# Shaping a minibinder against an AraC effector-binding domain

The binder covers a surface made mostly of loops on an AraC effector-binding domain-containing protein from Bacillaceae. Two helices of the 63-residue binder lie across this patch, which is rich in charged side chains.

Target sequence: MDVKVEKRSKVILIGMEIKTYGIMKKDVPNSIPGLWEEFNKVSDQISNRVNEHEEYGLIEFPKGWQLGNRFHYTVAVAVSDTSEIPEGMVVKELPEQEYCIIRYQGEAKEIGKGFNYFYNEWLPKSDYQKSGAFECEYYGKGFKVDNPDSILEVHFPVTKK

Starting binder: KTEKEKFLESVEGYLRSLEELFDQLRNALKENADEEQVDFVLEEIKETYEEMVQYIKDYLASQ

Predicted structure:
């Protein structure tokens, strides 16, 4: 695991959102892969992307959320403005703040290792605390679907205790 | 596992999720949670039930 904490500028996202358990419940169907498939069919409708090689999986924990509830998952891309929002899509924002960024090699199905490492290994031993009810998966040039040599990257909002 | 076995396993997963949500509702009411928290849990129950129903219908239509 390669870990760094750095301040990141605000990012505006446009994408498609669902409520899901993701991989947190093994015996309920995971709807995230289907959302990616659907989004990839229509993502070319987003005309103001800032980077054609970057995609995000935004995870949000709604007010009142507790273990056993669904979280919100948004497949999204970064845009320069929100003047046009395709039908069926939503706008999200990654605030300007410090993020813990964890990078490691693996296939997409191993994304859960990054979240486990952050919560169970890195955060408890760090001088930081989680600073928002969200986190994200980042997919850039180092990522290829079904490739075990891919670089997985997960981002967590943090602030010093 | 067969397609039918996977289907039945997933339905059981939805039923267990609903059981957990019913417990959340009981606890919220017992602890005098505010209306917003009770409404959140009620909405989760409704949407989880609707998702399970659609999952079952999709399976039956595929047979």
């Amino acid at each position: 695991m390669d870990v760094k904490v750095e301040k990141r500028s605000k990012v505006i996202l446009i994408g498609m959102e669902i409520k899901t358990y993701g991989i947190m419940k093994k015996d309920v169907p995971n709807s995230i892969p289907g959302l990616w498939e659907e989004f990839n069919k229509v993502s070319d409708q987003i005309s103001n992307r800032v980077n054609e090689h970057e995609e995000y999986g935004l995870i949000e924990f709604p007010k009142g959320w507790q273990l056993g509830n669904r979280f919100h998952y948004t497949v999204a891309v970064a845009v320069s403005d929100t003047s046009e929002i395709p039908e069926g899509m939503v706008v999200k924002e990654l605030p300007e703040q410090e993020y813990c960024i964890i990078r490691y090699q693996g296939e997409a199905k191993e994304i859960g290792k990054g979240f486990n490492y952050f919560y169970n290994e890195w955060l408890p031993k760090s001088d930081y605390q989680k600073s928002g009810a969200f986190e994200c998966e980042y997919y850039g040039k180092g990522f290829k679907v079904d490739n075990p040599d891919s670089i997985l990257e997960v981002h967590f909002p943090v602030t010093k205790k | 596992k067969t397609e039918k076995e996977k289907f039945l396993e997933s339905v059981e997963g939805y039923l267990r999720s609903l059981e957990e949500l019913f417990d959340q509702l009981r606890n919220a009411l017992k602890e005098n949670a505010d209306e917003e928290q009770v409404d959140f849990v009620l909405e989760e129950i409704k949407e989880t039930y609707e998702e399970m129903v659609q999952y079952i219908k999709d399976y039956l239509a595929s047979q």

All structures and effects on binding here are a prediction model's estimates, not measurements. Each variant is compared with its parent, the best design so far. Residues belong to the binder unless marked as the target's.

## Variant 1

Q: Do Ser17→Ala, Gln37→Glu and Glu44→Arg improve predicted recognition of the target?

A: No, predicted recognition worsens, and no reliable pose emerges. In the parent's second helix, Gln37 hydrogen-bonds to target Gly64's backbone and Glu44 forms a salt bridge with target Arg70. Reversing that charge plausibly causes repulsion, though the mutations are not separated.

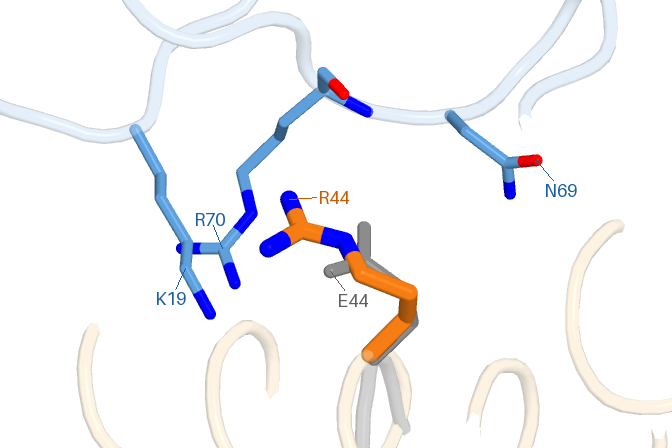
Glu44→Arg on the parent's pose near target Lys19, Asn69 and Arg70, with the old side chain gray, the new orange and the target blue. Each close-up shows one of several predicted models, with close polar atoms joined by dashes; the discussion ignores those that don't recur across predictions.

## Variant 2

Q: Is modelled binding preserved with Gly13→Ile, Gln24→Tyr and Glu36→Trp?

A: No, it is predicted to fall, with the binder's placement uncertain. Gly13 sits near target Asp27 and Val28, Gln24 hydrogen-bonds to target Gln66 and Asn69, and Glu36 pairs with target Lys63. Bulkier replacements may crowd these loops while sacrificing polar contacts.

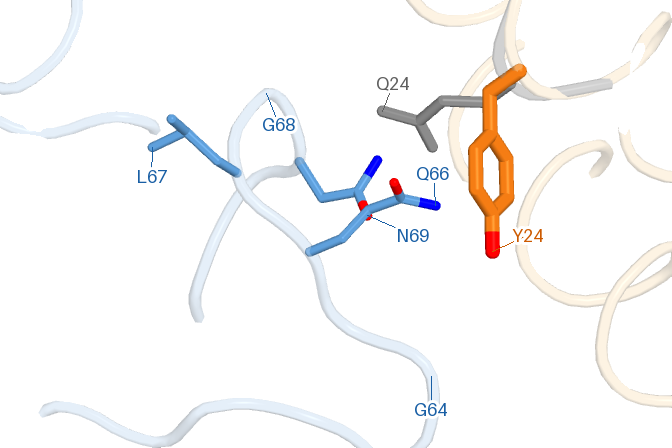
Gln24→Tyr on the parent's pose near target Gln66 and Asn69.

## Variant 3

Q: Does the variant with Tyr14→Trp, Gln37→Ser and Glu47→Trp outperform the parent in predicted binding?

A: No, it underperforms, and the model cannot dock it convincingly. Tyr14 rests against target Val28 and Pro29, while Glu47 forms salt bridges with target Lys19 and Arg70. Tryptophans may fit poorly, or Ser37 may fall short of target Gly64.

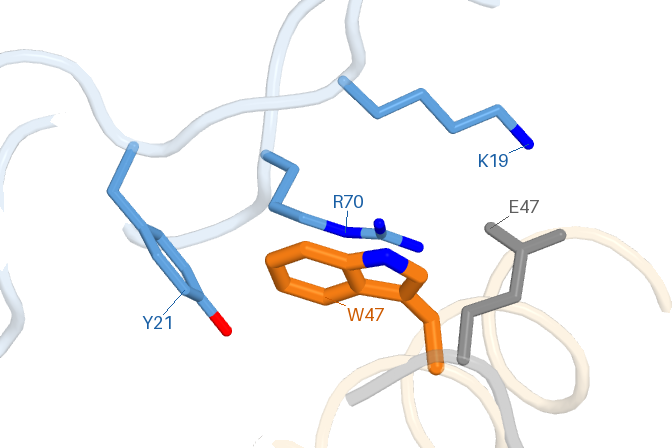
Glu47→Trp beside target Lys19, Tyr21 and Arg70.

## Variant 4

Q: If you try Gln24→Leu, what would you anticipate for binding?

A: A predicted decline, with no dependable pose. Leucine cannot reproduce this first-helix glutamine's hydrogen bonds to target Gln66 and Asn69, so the polar amide probably matters.

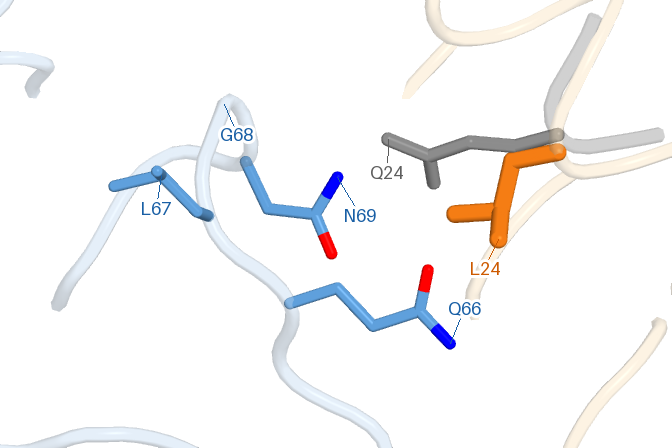
Gln24→Leu beside target Gln66 and Asn69.

## Variant 5

Q: Does Leu21→Asn improve predicted recognition?

A: Yes, predicted recognition improves greatly, and this becomes the parent. Both side chains only graze target Asn69, so direct contact explains little. Elsewhere, Ser10 gains a hydrogen bond to target Asp27's backbone, Thr48 bonds to target Tyr21, and Glu44 settles against target Asn69, although Glu47 loses its salt bridge to target Arg70. The smaller, polar residue may let the helices seat better.

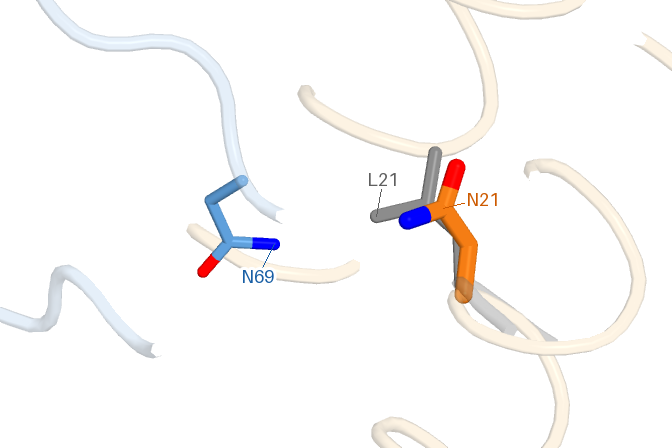
Leu21→Asn beside target Asn69.

## Variant 6

Q: Is modelled binding preserved with Glu36→Trp, Phe40→Arg and Glu47→Tyr?

A: No, it is predicted to weaken. Phe40's ring lies against target Pro62, Gly64, Trp65 and Asn69, whereas arginine retains only the proline. Trp36 and Tyr47 still touch target Lys63 and Lys19, respectively, but give up their salt bridges. Gln37 also loses its hydrogen bond, and a new pairing of Glu43 with target Lys19 apparently cannot compensate.

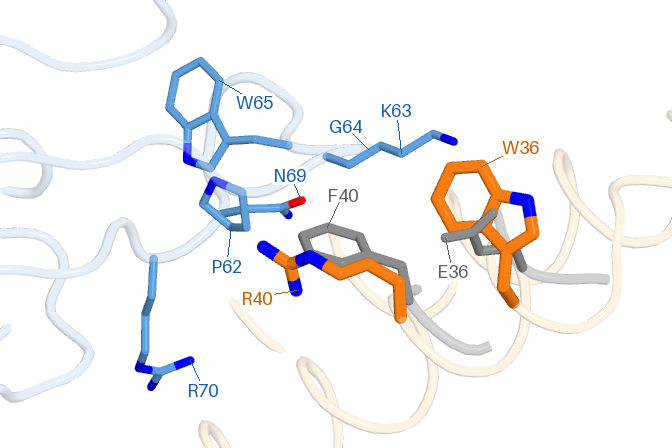
Phe40→Arg and Glu36→Trp near target Pro62, Lys63, Gly64 and Trp65.

## Variant 7

Q: Does the variant with Tyr14→Ile, Glu36→Gln and Thr48→Phe outperform the parent in predicted binding?

A: No, it falls far behind. Ile14 keeps target Pro29 but loses Val28, and neutral Gln36 scarcely reaches target Lys63. Phe48 leans on target Tyr21 and Arg70, where threonine's hydroxyl made hydrogen bonds. Ser10 and Glu44 also lose bonds to the target backbone, so the cost may be shared.

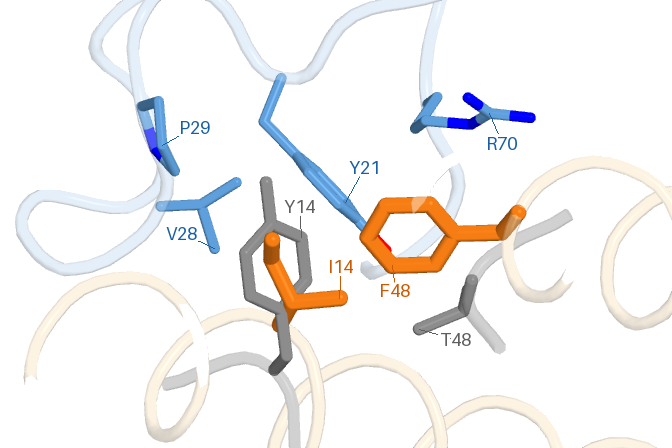
Thr48→Phe and Tyr14→Ile near target Tyr21, Val28, Pro29 and Arg70.

## Variant 8

Q: What would you anticipate for binding from Glu9→Asp?

A: Essentially no predicted change, so the parent stays. Glu9 only brushes target Asp27, and aspartate puts a like charge close to it. A new hydrogen bond from Arg16 to target Lys26's backbone may offset any repulsion.

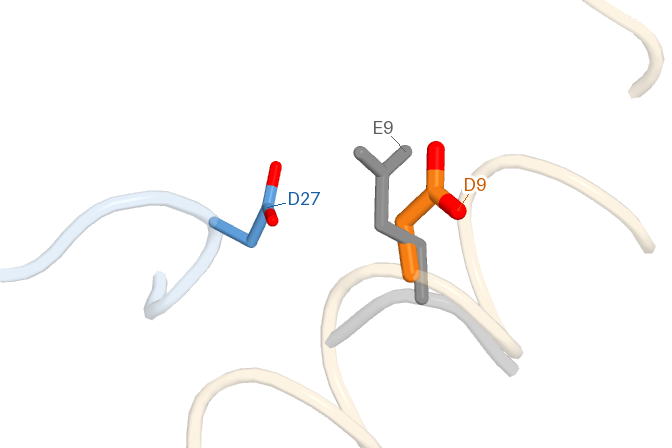
Glu9→Asp beside target Asp27.

## Variant 9

Q: Do Glu3→Ala, Asp34→Glu and Glu47→Arg improve predicted recognition?

A: No, predicted recognition is about the same, and the parent stays. Positions 3 and 34 make no lasting target contact. Arg47 loses the salt bridge to target Lys19 but lies against it and target Arg70. That packing, with Glu44's new hydrogen bond to target Asn69, may balance the like charges.

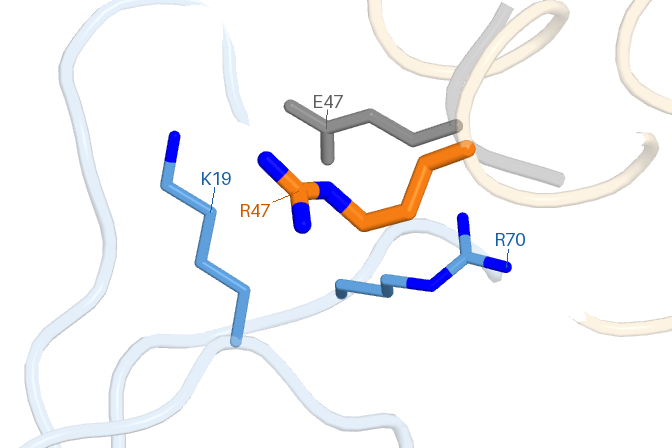
Glu47→Arg beside target Lys19 and Arg70.

## Variant 10

Q: Is modelled binding preserved with Glu44→Leu, Glu47→Lys and Tyr55→Phe?

A: No, it is predicted to drop sharply, leaving no credible pose. Tyr55's ring touches target Pro29, as phenylalanine's could. Since a positive residue at 47 was tolerated, suspicion falls on Leu44, which cannot form glutamate's salt bridge or hydrogen bond with target Arg70.

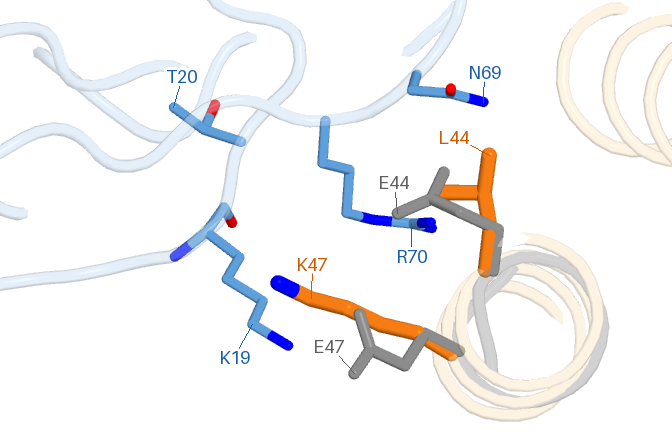
Glu44→Leu and Glu47→Lys on the parent's pose near target Lys19, Asn69 and Arg70.

## Variant 11

Q: Does the variant with Glu9→Asp, Ser17→Val and Glu47→Arg outperform the parent in predicted binding?

A: Yes, it does, and all three mutations carry forward. Ser17 touches target Lys25, while valine's nonpolar branch also meets target Tyr21. Glu44 now hydrogen-bonds to that tyrosine in place of Thr48, and Arg16 bonds to target Lys26's backbone. Asp9 and Arg47 again face like charges. Both appeared in neutral variants, making Val17 the likeliest contributor, though it is not tested alone.

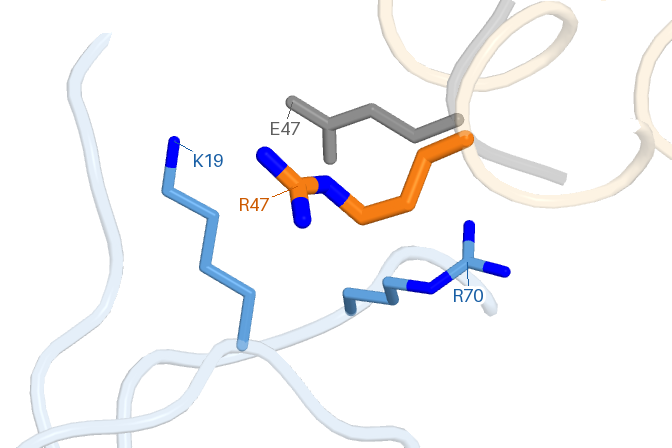
Glu47→Arg beside target Lys19 and Arg70.

## Variant 12

Q: If you try Glu20→Asp, Glu36→Arg and Tyr55→His, what would you anticipate for binding?

A: A steep predicted decline, with the pose unresolved. Glu20 and Glu36 form salt bridges with target Lys25 and Lys63, respectively. Aspartate may be too short for the first, and arginine would repel the second. His55 also changes the ring facing target Pro29.

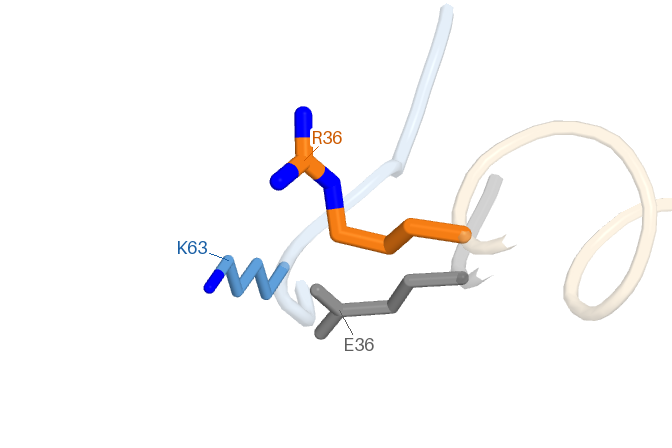
Glu36→Arg on the parent's pose near target Lys63.

## Variant 13

Q: Does Val17→Ile improve predicted recognition?

A: No, predicted recognition worsens greatly. Isoleucine keeps target Tyr21 and Lys25 and adds Val28. However, Arg16 loses its bond to target Lys26, and target Tyr21 switches its hydrogen bond from Glu44 back to Thr48. The extra carbon may nudge the binder out of position.

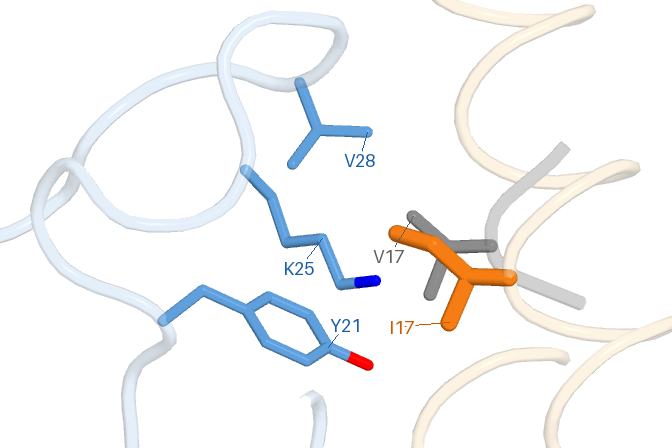
Val17→Ile beside target Tyr21, Lys25 and Val28.

## Variant 14

Q: Is modelled binding preserved with Asp34→Glu?

A: Yes, it is essentially preserved in the prediction, and the parent stays. Neither acid in this connecting loop engages the target steadily.

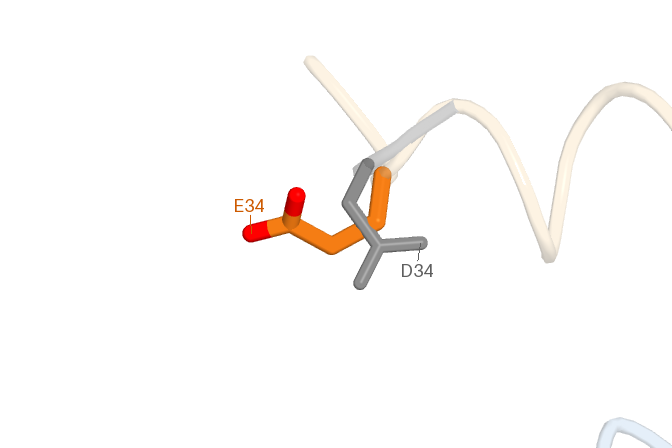
Asp34→Glu, with no target residue close enough to draw.

## Variant 15

Q: Does the variant with Ser10→Arg, Asn21→Tyr and Thr48→Asn outperform the parent in predicted binding?

A: No, it does far worse and finds no trustworthy pose. Ser10 hydrogen-bonds to target Asp27's backbone and Thr48 to target Arg70, and longer side chains may spoil both geometries. Tyrosine also restores bulk at binder position 21, where replacing leucine helped. Any of these could be responsible.

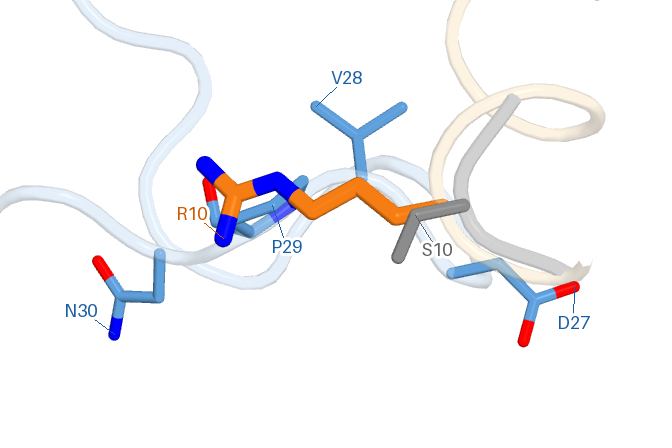
Ser10→Arg on the parent's pose near target Asp27, Val28 and Pro29.

## Variant 16

Q: What would you anticipate for binding from Asn32→Gly, Val41→Ile and Tyr55→His?

A: Essentially no predicted change, so the parent stays. Positions 32 and 41 have no persistent target contact, and the smaller His55 only skims target Pro29. Ser10's hydrogen bond and Gln37's packing against target Gly64 disappear at little apparent cost.

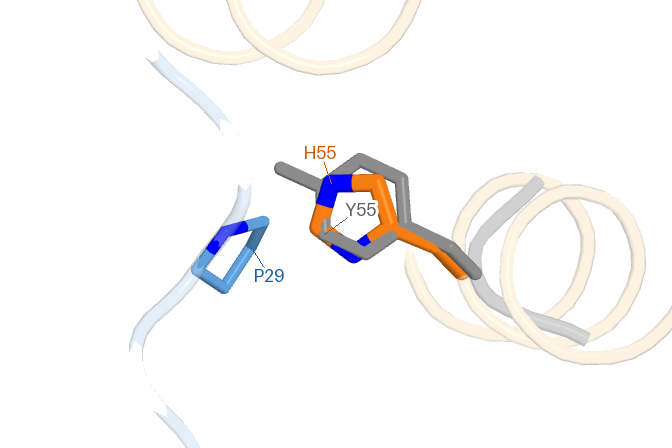
Tyr55→His beside target Pro29.

## Variant 17

Q: Does Glu44→Ile improve predicted recognition?

A: No, predicted recognition worsens drastically, and the binder has no settled placement. Glu44 hydrogen-bonds to target Tyr21 and the backbone of target Arg70, pairs with that arginine's charge and rests against target Asn69. Isoleucine's side chain offers none of this polar chemistry, which probably also explains the losses in the Arg44 and Leu44 variants.

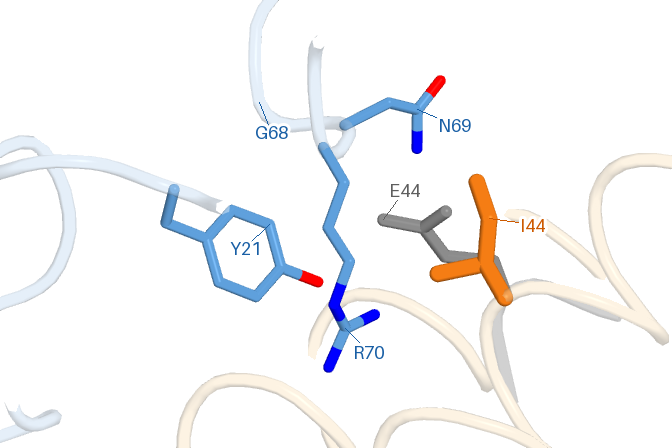
Glu44→Ile on the parent's pose near target Tyr21, Asn69 and Arg70.

## Variant 18

Q: Is modelled binding preserved with Tyr55→His alone?

A: Yes, it is predicted to be about equal, and the parent stays. Contact with target Pro29 fades and Ser10's hydrogen bond is lost, suggesting neither is essential. Variant 12's decline therefore more likely arises at position 20 or 36.

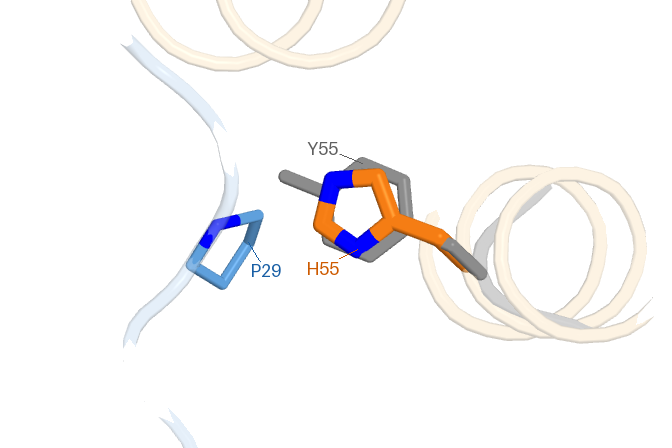
Tyr55→His beside target Pro29.

## What this target wants from a binder

The best design is variant 11, which carries Glu9→Asp, Ser17→Val, Leu21→Asn and Glu47→Arg. Its predicted binding is far better than the starting binder's, with a confidently modelled interface.

Final binder: KTEKEKFLDSVEGYLRVLEENFDQLRNALKENADEEQVDFVLEEIKRTYEEMVQYIKDYLASQ

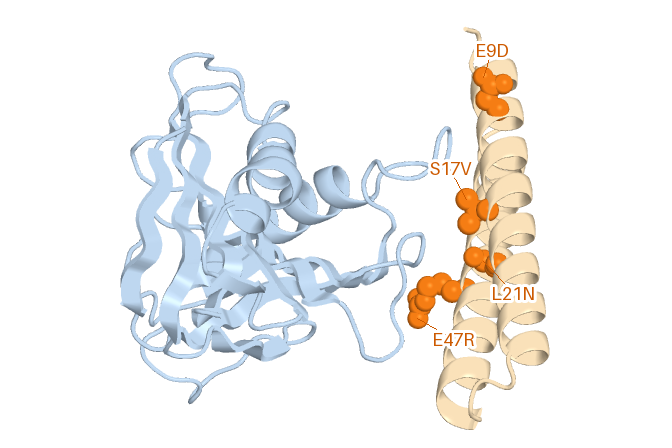
The final complex, with the target pale blue, the binder pale orange and side chains that differ from the start as orange spheres.

Single mutations give the clearest guidance. The predictions favor Glu44 to engage target Arg70 and Tyr21, Gln24 to hydrogen-bond with target Gln66 and Asn69, asparagine over leucine at 21, and a compact valine at 17 against target Tyr21 and Lys25.

Less certainly, since these change only in combinations, they favor aromatic rings at 14 and 40, glutamates at 20 and 36 facing target lysines, Gln37 for the target backbone and a small hydroxyl-bearing residue at 48. Arg16 and Glu51 add salt bridges to target Asp27 and Arg70 but are untested. Positions 9, 34, 47 and 55 tolerate some change.

The predictions argue against nonpolar replacements at 24 or 44, extra bulk at 17 or 21, and probably charge reversal at 36 or 44.